Researcher: What are the two chains here? Let's start with the target, CheW from Clostridiaceae, a chemotaxis protein that links receptors to the kinase CheA: MSTAGIDDRKVVVFKIGNEEYATNIGQVERILEFQKITKIPDAPDYLKGVTNCLGRIVPVIDLKKRFGLSDTNVSEGSKIIIAKQDQGDIGLIVDTVSEVIDISDEMMTPPPEIIVGIVKKYIKGLINMDTRIIINLNLGRILSFGEREAIEEMIN

Modeller: The binder is a nanobody, and residues in both chains are numbered sequentially along the sequences shown. The starting design is: EVQLQASGGGLVQPGGSLRLSCAASGITFSDYYVSWYRQAPGKQREVVATINNPGKTRYQDSVEGRFTISRDMAKNTVYLQMNSLKPEDTAVYFCNALHAEQLSVEYWGQGTQVTVSS

The predicted pose of the binder on its target:
């Protein structure tokens, strides 16, 4: 029997509020149950703080703040997605992680300039499934290089 | 050692039914998204049905309403009940387990042949 590596066409689907998002599973190191986040004084509002992932300190990004979403009435956060980044992992708080799906090029459309208030630089594309539109995120674009450097200085 | 044993394939006439089984050792399916894939000769492997760890299911459009994925946690086994089989369902069927928290951890079972012909 063959063992297949991570397929570029597999995405994990998660929810924040009423919207569905996805990212390629190769960009995900681990999905954790929600756990305590230690706040950092004077941090920008998109930085929730830090959390422990298997002995490593990982900064946690509030995607609602990052995306400029105005409604902060949070359903209970239930998962933290640990995303791989060039300069180390980051955590993303999400409401649920619901499924992993295989996508094809035919399901993908280019991102509009803005969808649900999110600018297209964070979006790799839209996944069209039946009547669902899932926002496929580019997690590598969530933080600029300079923002990552600033966060690393705060954590030290 | 992790092993996924797929079985239950065979030759069946159009309109017939088969039930595939995927029994696991070395892992507990409750921690995994478990999928059935199929691959016809000369074609890419494609997902047919998936069951996630809370038990929510998903189906490829071409099989929805005809196929049912289910699991038996006591036997650590996932099933694919295939009804109203069509010649285009002819393929080797594989089970796949993807860890729901560690998405780089993935296991594949051996294939089981399903042939639908008159």
């Amino acid at each position: 029997m063959s063992t297949a590596g991570i397929d570029d066409r597999k995405v994990v689907v998660f929810k924040i509020g009423n919207e569905e998002y996805a990212t390629n599973i190769g960009q995900v190191e681990r999905i954790l149950e929600f756990q305590k986040i230690t706040k950092i004084p004077d941090a920008p509002d998109y930085l929730k703080g830090v959390t422990n992932c298997l002995g490593r300190i990982v900064p946690v990004i509030d995607l609602k703040k990052r995306f400029g979403l105005s409604d902060t009435n949070v359903s209970e956060g239930s998962k933290i997605i640990i995303a791989k980044q060039d300069q180390g992992d980051i955590g993303l708080i999400v409401d649920t992680v619901s499924e992993v799906i295989d996508i094809s090029d035919e399901m993908m459309t280019p991102p509009p300039e803005i969808i649900v208030g999110i600018v297209k630089k964070y979006i790799k594309g839209l996944i069209n499934m039946d009547t669902r539109i899932i926002i496929n995120l580019n997690l590598g674009r969530i933080l600029s290089f300079g923002e990552r450097e600033a966060i690393e200085e705060m954590i030290n | 050692e992790v092993q996924l044993q797929a079985s239950g394939g065979g030759l069946v006439q159009p309109g017939g039914s088969l039930r595939l089984s995927c029994a696991a050792s070395g892992i507990t399916f409750s921690d995994y998204y478990v999928s059935w894939y199929r691959q016809a000769p000369g074609k890419q492997r494609e997902v047919v049905a998936t069951i996630n760890n809370p038990g929510k299911t998903r189906y490829q459009d071409s099989v929805e309403g005809r196929f049912t994925i289910s699991r038996d946690m006591a036997k650590n086994t996932v099933y694919l009940q295939m009804n109203s089989l069509k010649p285009e369902d002819t393929a080797v069927y594989f089970c796949n387990a993807l860890h729901a928290e560690q998405l780089s951890v993935e296991y594949w079972g051996q294939g089981t042949q399903v042939t639908v012909s008159s």

Researcher: Where does it sit?

Modeller: On a mixed patch of the target. Val12, Ile25, Val28 and Ile31 form a greasy area, with Val100 also exposed to the binder. Around them are acids (Glu99, Asp102, Asp130) and bases (Lys10, Arg30, Arg132). In the starting design, Leu103 in the binder's CDR3 covers the greasy area, Glu106 pairs with Lys10, and Arg58 in CDR2 pairs with Glu99. Nothing here has been tested at the bench: the structures and every effect on binding are predictions. Each variant is compared with the parent, meaning the best design so far.

Researcher: The first variant combines N52Y in CDR2 with E101N in CDR3. What do the old residues do?

Modeller: Asn52 hydrogen-bonds through its side chain to the backbone of the target's Ser98. Glu101 shares a backbone-to-backbone hydrogen bond with Ile31 and lies close to the target's Glu33, a like charge. The variant ranks higher than the parent and replaces it. Tyr52 now packs against Glu99 and Val100 and hydrogen-bonds to the backbone of Val100, while Asn101 keeps the backbone bond to Ile31 and packs on it. The added aromatic surface and the removal of a like charge may both help, but the pair is never separated, so neither mutation gets the credit.

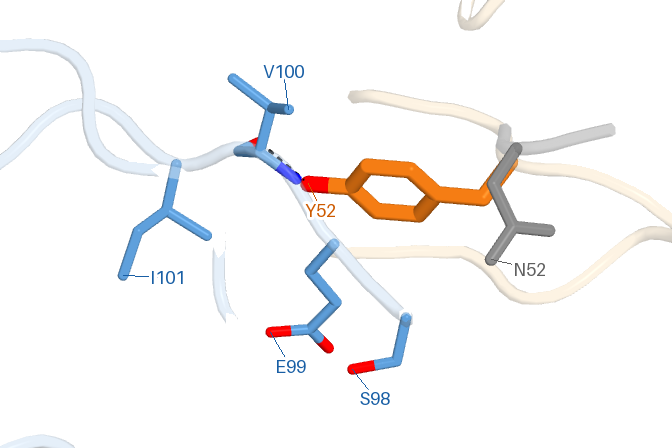
N52Y in the binder, with the old side chain in gray, the new one in orange, and the target's Ser98, Glu99, Val100 and Ile101 in blue. Throughout, dashed lines are the polar contacts of just the one model drawn; the text goes by what most predictions agree on, which may be fewer bonds.

Researcher: Next is Y52F, which keeps the ring but drops the hydroxyl. Tyr52 packs on Glu99 and Val100 and bonds to the backbone of Val100. How does Phe do?

Modeller: It is predicted to bind more weakly, so the parent stays. Phe52 packs only on Glu99, and the hydrogen bond to Val100 is gone. The neighbouring Lys56 also loses its salt bridge with Glu99. The likely reason is that Phe has no hydroxyl to make that bond.

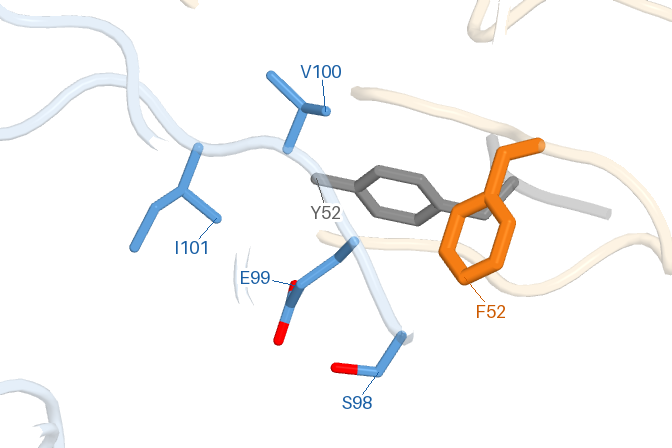
Y52F in the binder, beside the target's Ser98, Glu99, Val100 and Ile101.

Researcher: Now CDR3, with L103I. Leu103 touches Val12, Ile25, Val28 and Ile31. Does a side chain of equal greasiness serve as well?

Modeller: By the score this variant is far inferior, and the parent is kept. Ile103 holds on to Ile25 and Val28 but loses Val12 and Ile31. Leu98 gains contact with Ile25, while Gln102 loses its hydrogen bond to Arg30. Since the two side chains are equal in size, the different branching of Ile is probably what fits poorly.

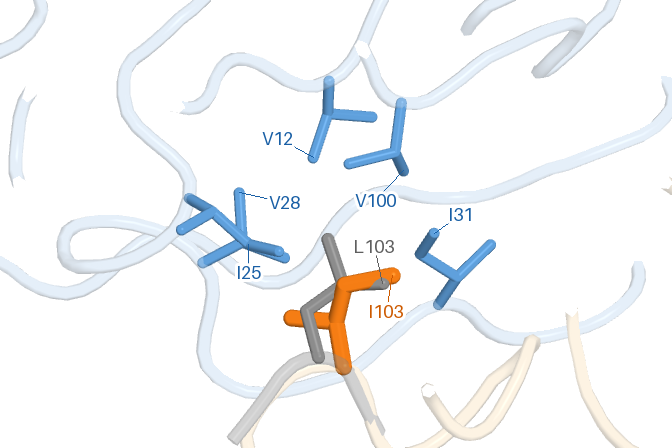
L103I in the binder, beside the target's Val12, Ile25, Val28, Ile31 and Val100.

Researcher: Then a double change, Y52S in CDR2 and Y107S in CDR3. Tyr52 has the contacts you describe; what about Tyr107?

Modeller: Tyr107 has no steady contact with the target. The variant ranks far lower and is dropped. The model cannot place it reliably on the target, so there are no new contacts to read. Ser is small and lacks an aromatic ring, which may cost packing, but the result belongs to the pair.

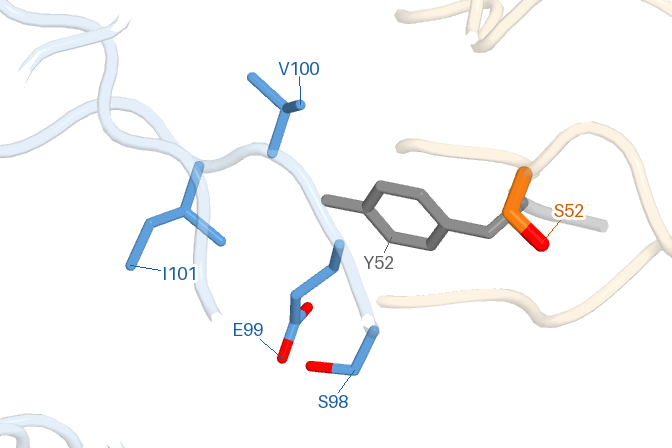
Y52S in the binder, beside the target's Ser98, Glu99, Val100 and Ile101.

Researcher: Another pair in CDR3: L98T with A100S. Leu98 packs on Val100, and Ala100 only grazes Ile31. What happens?

Modeller: Binding is predicted to be far weaker, and the parent remains. Thr98 swaps the packing on Val100 for a hydrogen bond to Lys10, and Ser100 still only grazes Ile31. Nearby, Leu103 picks up Val100 but lets go of Val28, and the framework residue Tyr37 loses its hydrogen bond to Lys10. Thr is smaller and more polar than Leu, which may suit Val100 poorly, though this variant alone can't separate the two mutations.

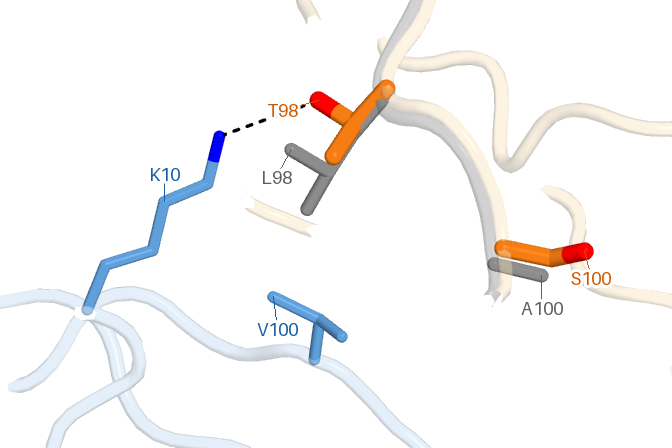
L98T and A100S in the binder, beside the target's Lys10 and Val100.

Researcher: In CDR1, Y33H. Tyr33 packs on Val100. Can His take over?

Modeller: The variant ranks far below the parent, which stands. No dependable placement on the target emerges, so His33 has no contacts to report. His is smaller and more polar than Tyr, probably a poorer match for a valine.

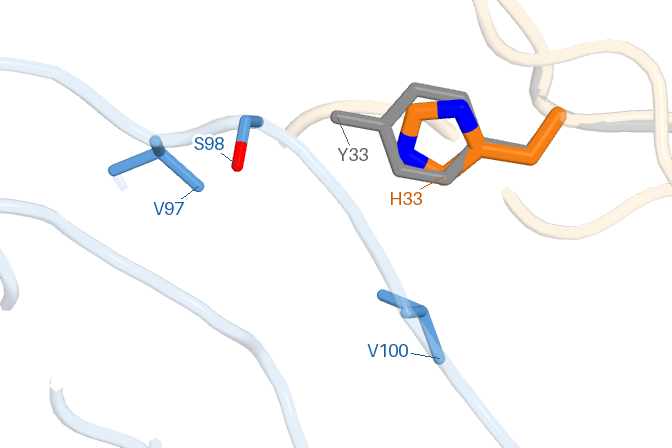
Y33H, laid onto the parent's pose, beside the target's Val97, Ser98 and Val100.

Researcher: N96K, at the start of CDR3? Asn96 makes only a marginal contact with the target's Lys10.

Modeller: Far inferior by the score; the parent is unchanged. Again the model finds no position it can trust. The simplest inference is repulsion, as the mutation sets a positive charge near Lys10, which is also positive.

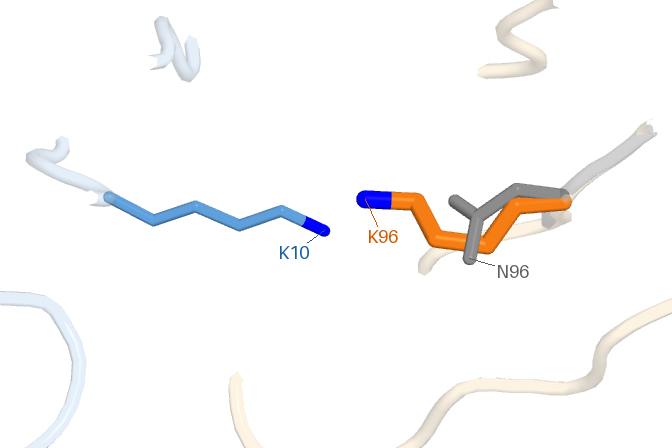
N96K, laid onto the parent's pose, beside the target's Lys10.

Researcher: Two CDR3 mutations together now, Q102E and E106L. Gln102 packs on and hydrogen-bonds to Arg30, and Glu106 forms a salt bridge with Lys10. So one mutation adds a negative charge and the other removes one?

Modeller: Yes, and the combination is predicted to bind far more weakly, so it goes no further. The docked position can't be relied on. Leu106 cannot form a salt bridge with Lys10, which is a plausible cost, but Q102E may contribute too.

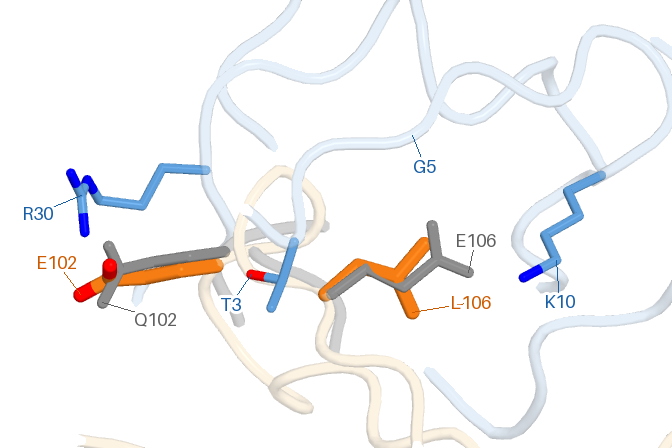
Q102E and E106L, laid onto the parent's pose, beside the target's Thr3, Gly5, Lys10 and Arg30.

Researcher: What about E106D, which keeps the charge that pairs with Lys10 but shortens the side chain?

Modeller: It ranks far lower, and the parent holds its place. The binder shifts on the target, and Asp106 has no steady contact there. Asp is probably too short to keep the salt bridge.

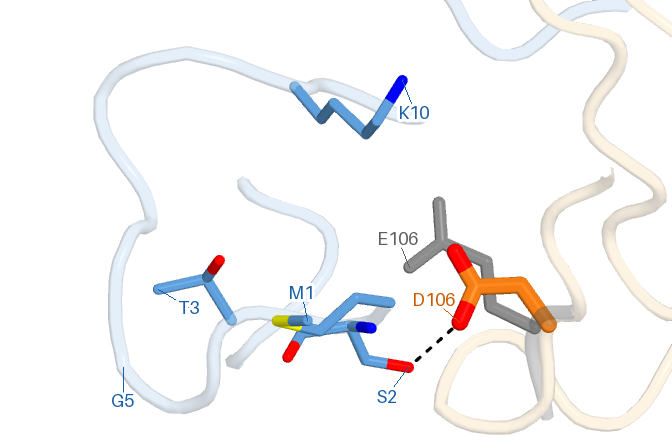
E106D in the binder, beside the target's Met1, Ser2, Thr3, Gly5 and Lys10.

Researcher: Back to CDR1 for Y33N, in place of the Tyr that packs on Val100.

Modeller: This variant is also far inferior by the score, leaving the parent as it is. The model gives no reliable placement. Like His, Asn is smaller and more polar than Tyr, so a loss of packing on Val100 is the likely reason.

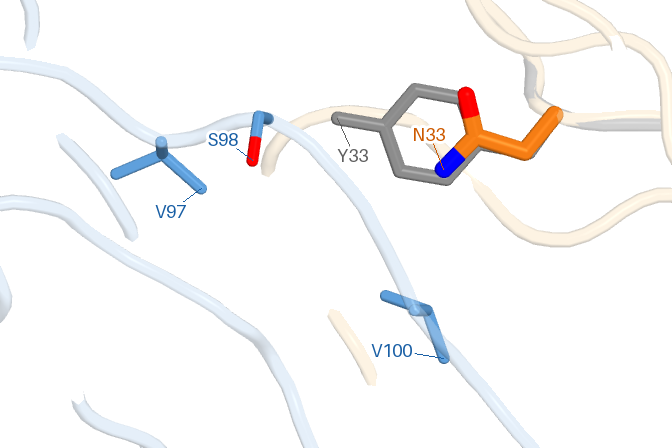
Y33N, laid onto the parent's pose, beside the target's Val97, Ser98 and Val100.

Researcher: And L103G, which removes the whole side chain that covers Val12, Ile25, Val28 and Ile31?

Modeller: Predicted binding is far weaker, and the parent is retained. The variant has no trustworthy pose. Gly has no side chain to cover the greasy patch, which probably explains it.

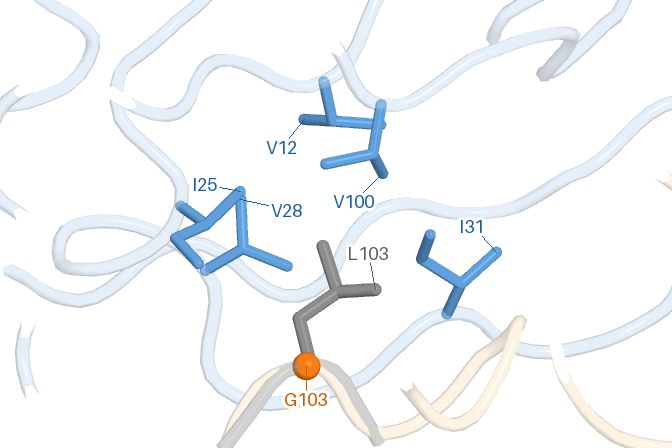
L103G, laid onto the parent's pose, beside the target's Val12, Ile25, Val28, Ile31 and Val100.

Researcher: G55D, in CDR2? Gly55 has no steady contact with the target.

Modeller: The variant ranks higher and becomes the new parent. Asp55 has no steady contact either, so the contacts don't explain the gain.

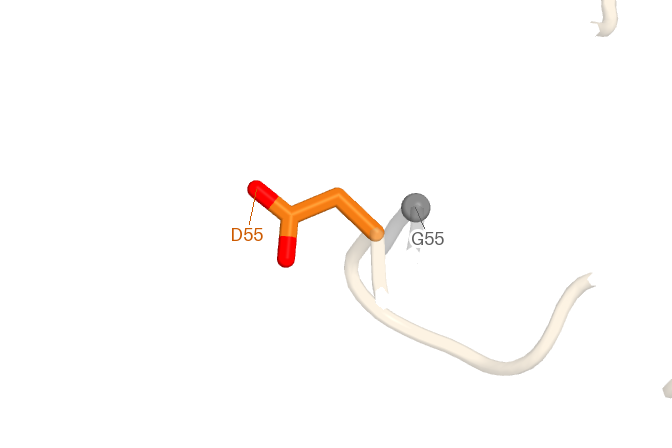
G55D in the binder, where no target residue is close enough to be drawn.

Researcher: With Asp55 in place, the next variant is L103A. The Leu still covers the same four greasy residues. Is a small greasy side chain enough?

Modeller: No, it is far inferior by the score, and the parent stays. The model again fails to settle on a placement. Ala is greasy but probably too small to fill the space.

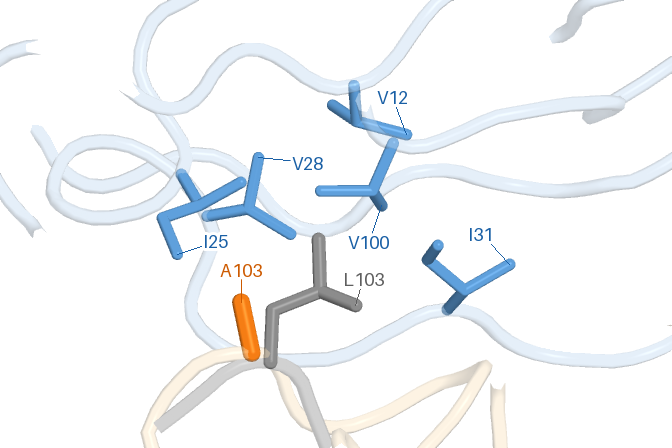
L103A, laid onto the parent's pose, beside the target's Val12, Ile25, Val28, Ile31 and Val100.

Researcher: R58H, in CDR2? Arg58 forms a salt bridge with Glu99 and packs on Met129, though it sits near Arg132, a like charge.

Modeller: The variant ranks far lower and is set aside. No confident contacts can be given for His58. His is shorter than Arg and less reliably charged, so it is probably a weaker partner for the acid.

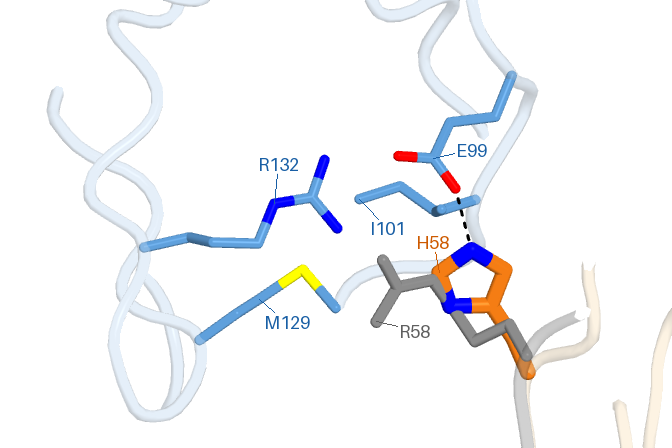
R58H in the binder, beside the target's Glu99, Ile101, Met129 and Arg132.

Researcher: L103Y, then: a bulkier, aromatic side chain facing Val12, Ile25, Val28 and Ile31.

Modeller: It is predicted to bind more tightly than the parent and takes its place. Tyr103 keeps all four of Leu's contacts and adds Val100. Its larger aromatic surface probably covers more of the patch.

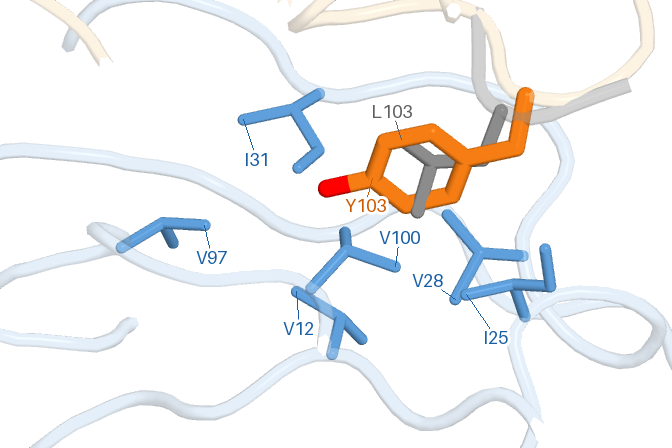
L103Y in the binder, beside the target's Val12, Ile25, Val28, Ile31, Val97 and Val100.

Researcher: And A100S on its own, where Ala100 only grazes Ile31?

Modeller: It ranks about level with the parent, which is kept. Ser100 grazes Ile31 just as Ala does, and a change this small at so slight a contact plausibly matters little.

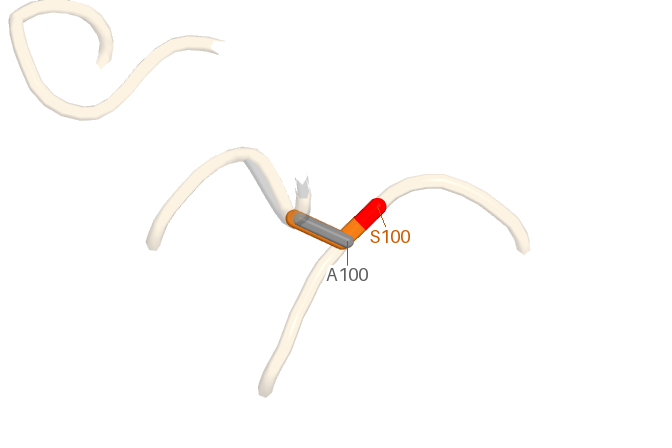
A100S in the binder, where no target residue is close enough to be drawn.

Researcher: So which design is best overall?

Modeller: The one carrying N52Y, G55D, E101N and L103Y, which ranks far above the starting design: EVQLQASGGGLVQPGGSLRLSCAASGITFSDYYVSWYRQAPGKQREVVATIYNPDKTRYQDSVEGRFTISRDMAKNTVYLQMNSLKPEDTAVYFCNALHANQYSVEYWGQGTQVTVSS

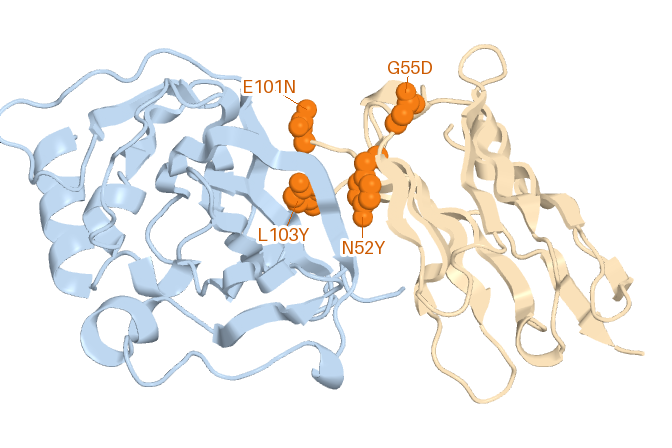
The whole complex, with the target in pale blue, the binder in pale orange, and the side chains that differ from the start as orange spheres.

Researcher: What does this target want from a binder?

Modeller: The predictions favor a large aromatic side chain at 103, over Val12, Ile25, Val28, Ile31 and Val100. Tyr ranks above Leu there, and Ile, Ala and Gly fall far behind Leu. They also favor Tyr at 33, against Val100, over the smaller, more polar His and Asn.

At 52, Tyr beats Phe, which points to a ring with a hydroxyl that can reach the backbone of Val100. Its advantage over the original Asn is less certain, because N52Y arrives with E101N.

Charge needs matching too. Position 106 favors Glu, long enough to pair with Lys10; Asp fails there, and Leu is seen only alongside Q102E. Position 58 favors Arg over His, near the acids Glu99 and Asp130. At 96, avoid a positive charge close to Lys10.

Leu98 looks worth keeping against Val100. L98T is tried only with A100S, but A100S alone changes little in a later parent, so suspicion falls on the Thr. Asp55 is favored for reasons the contacts don't show.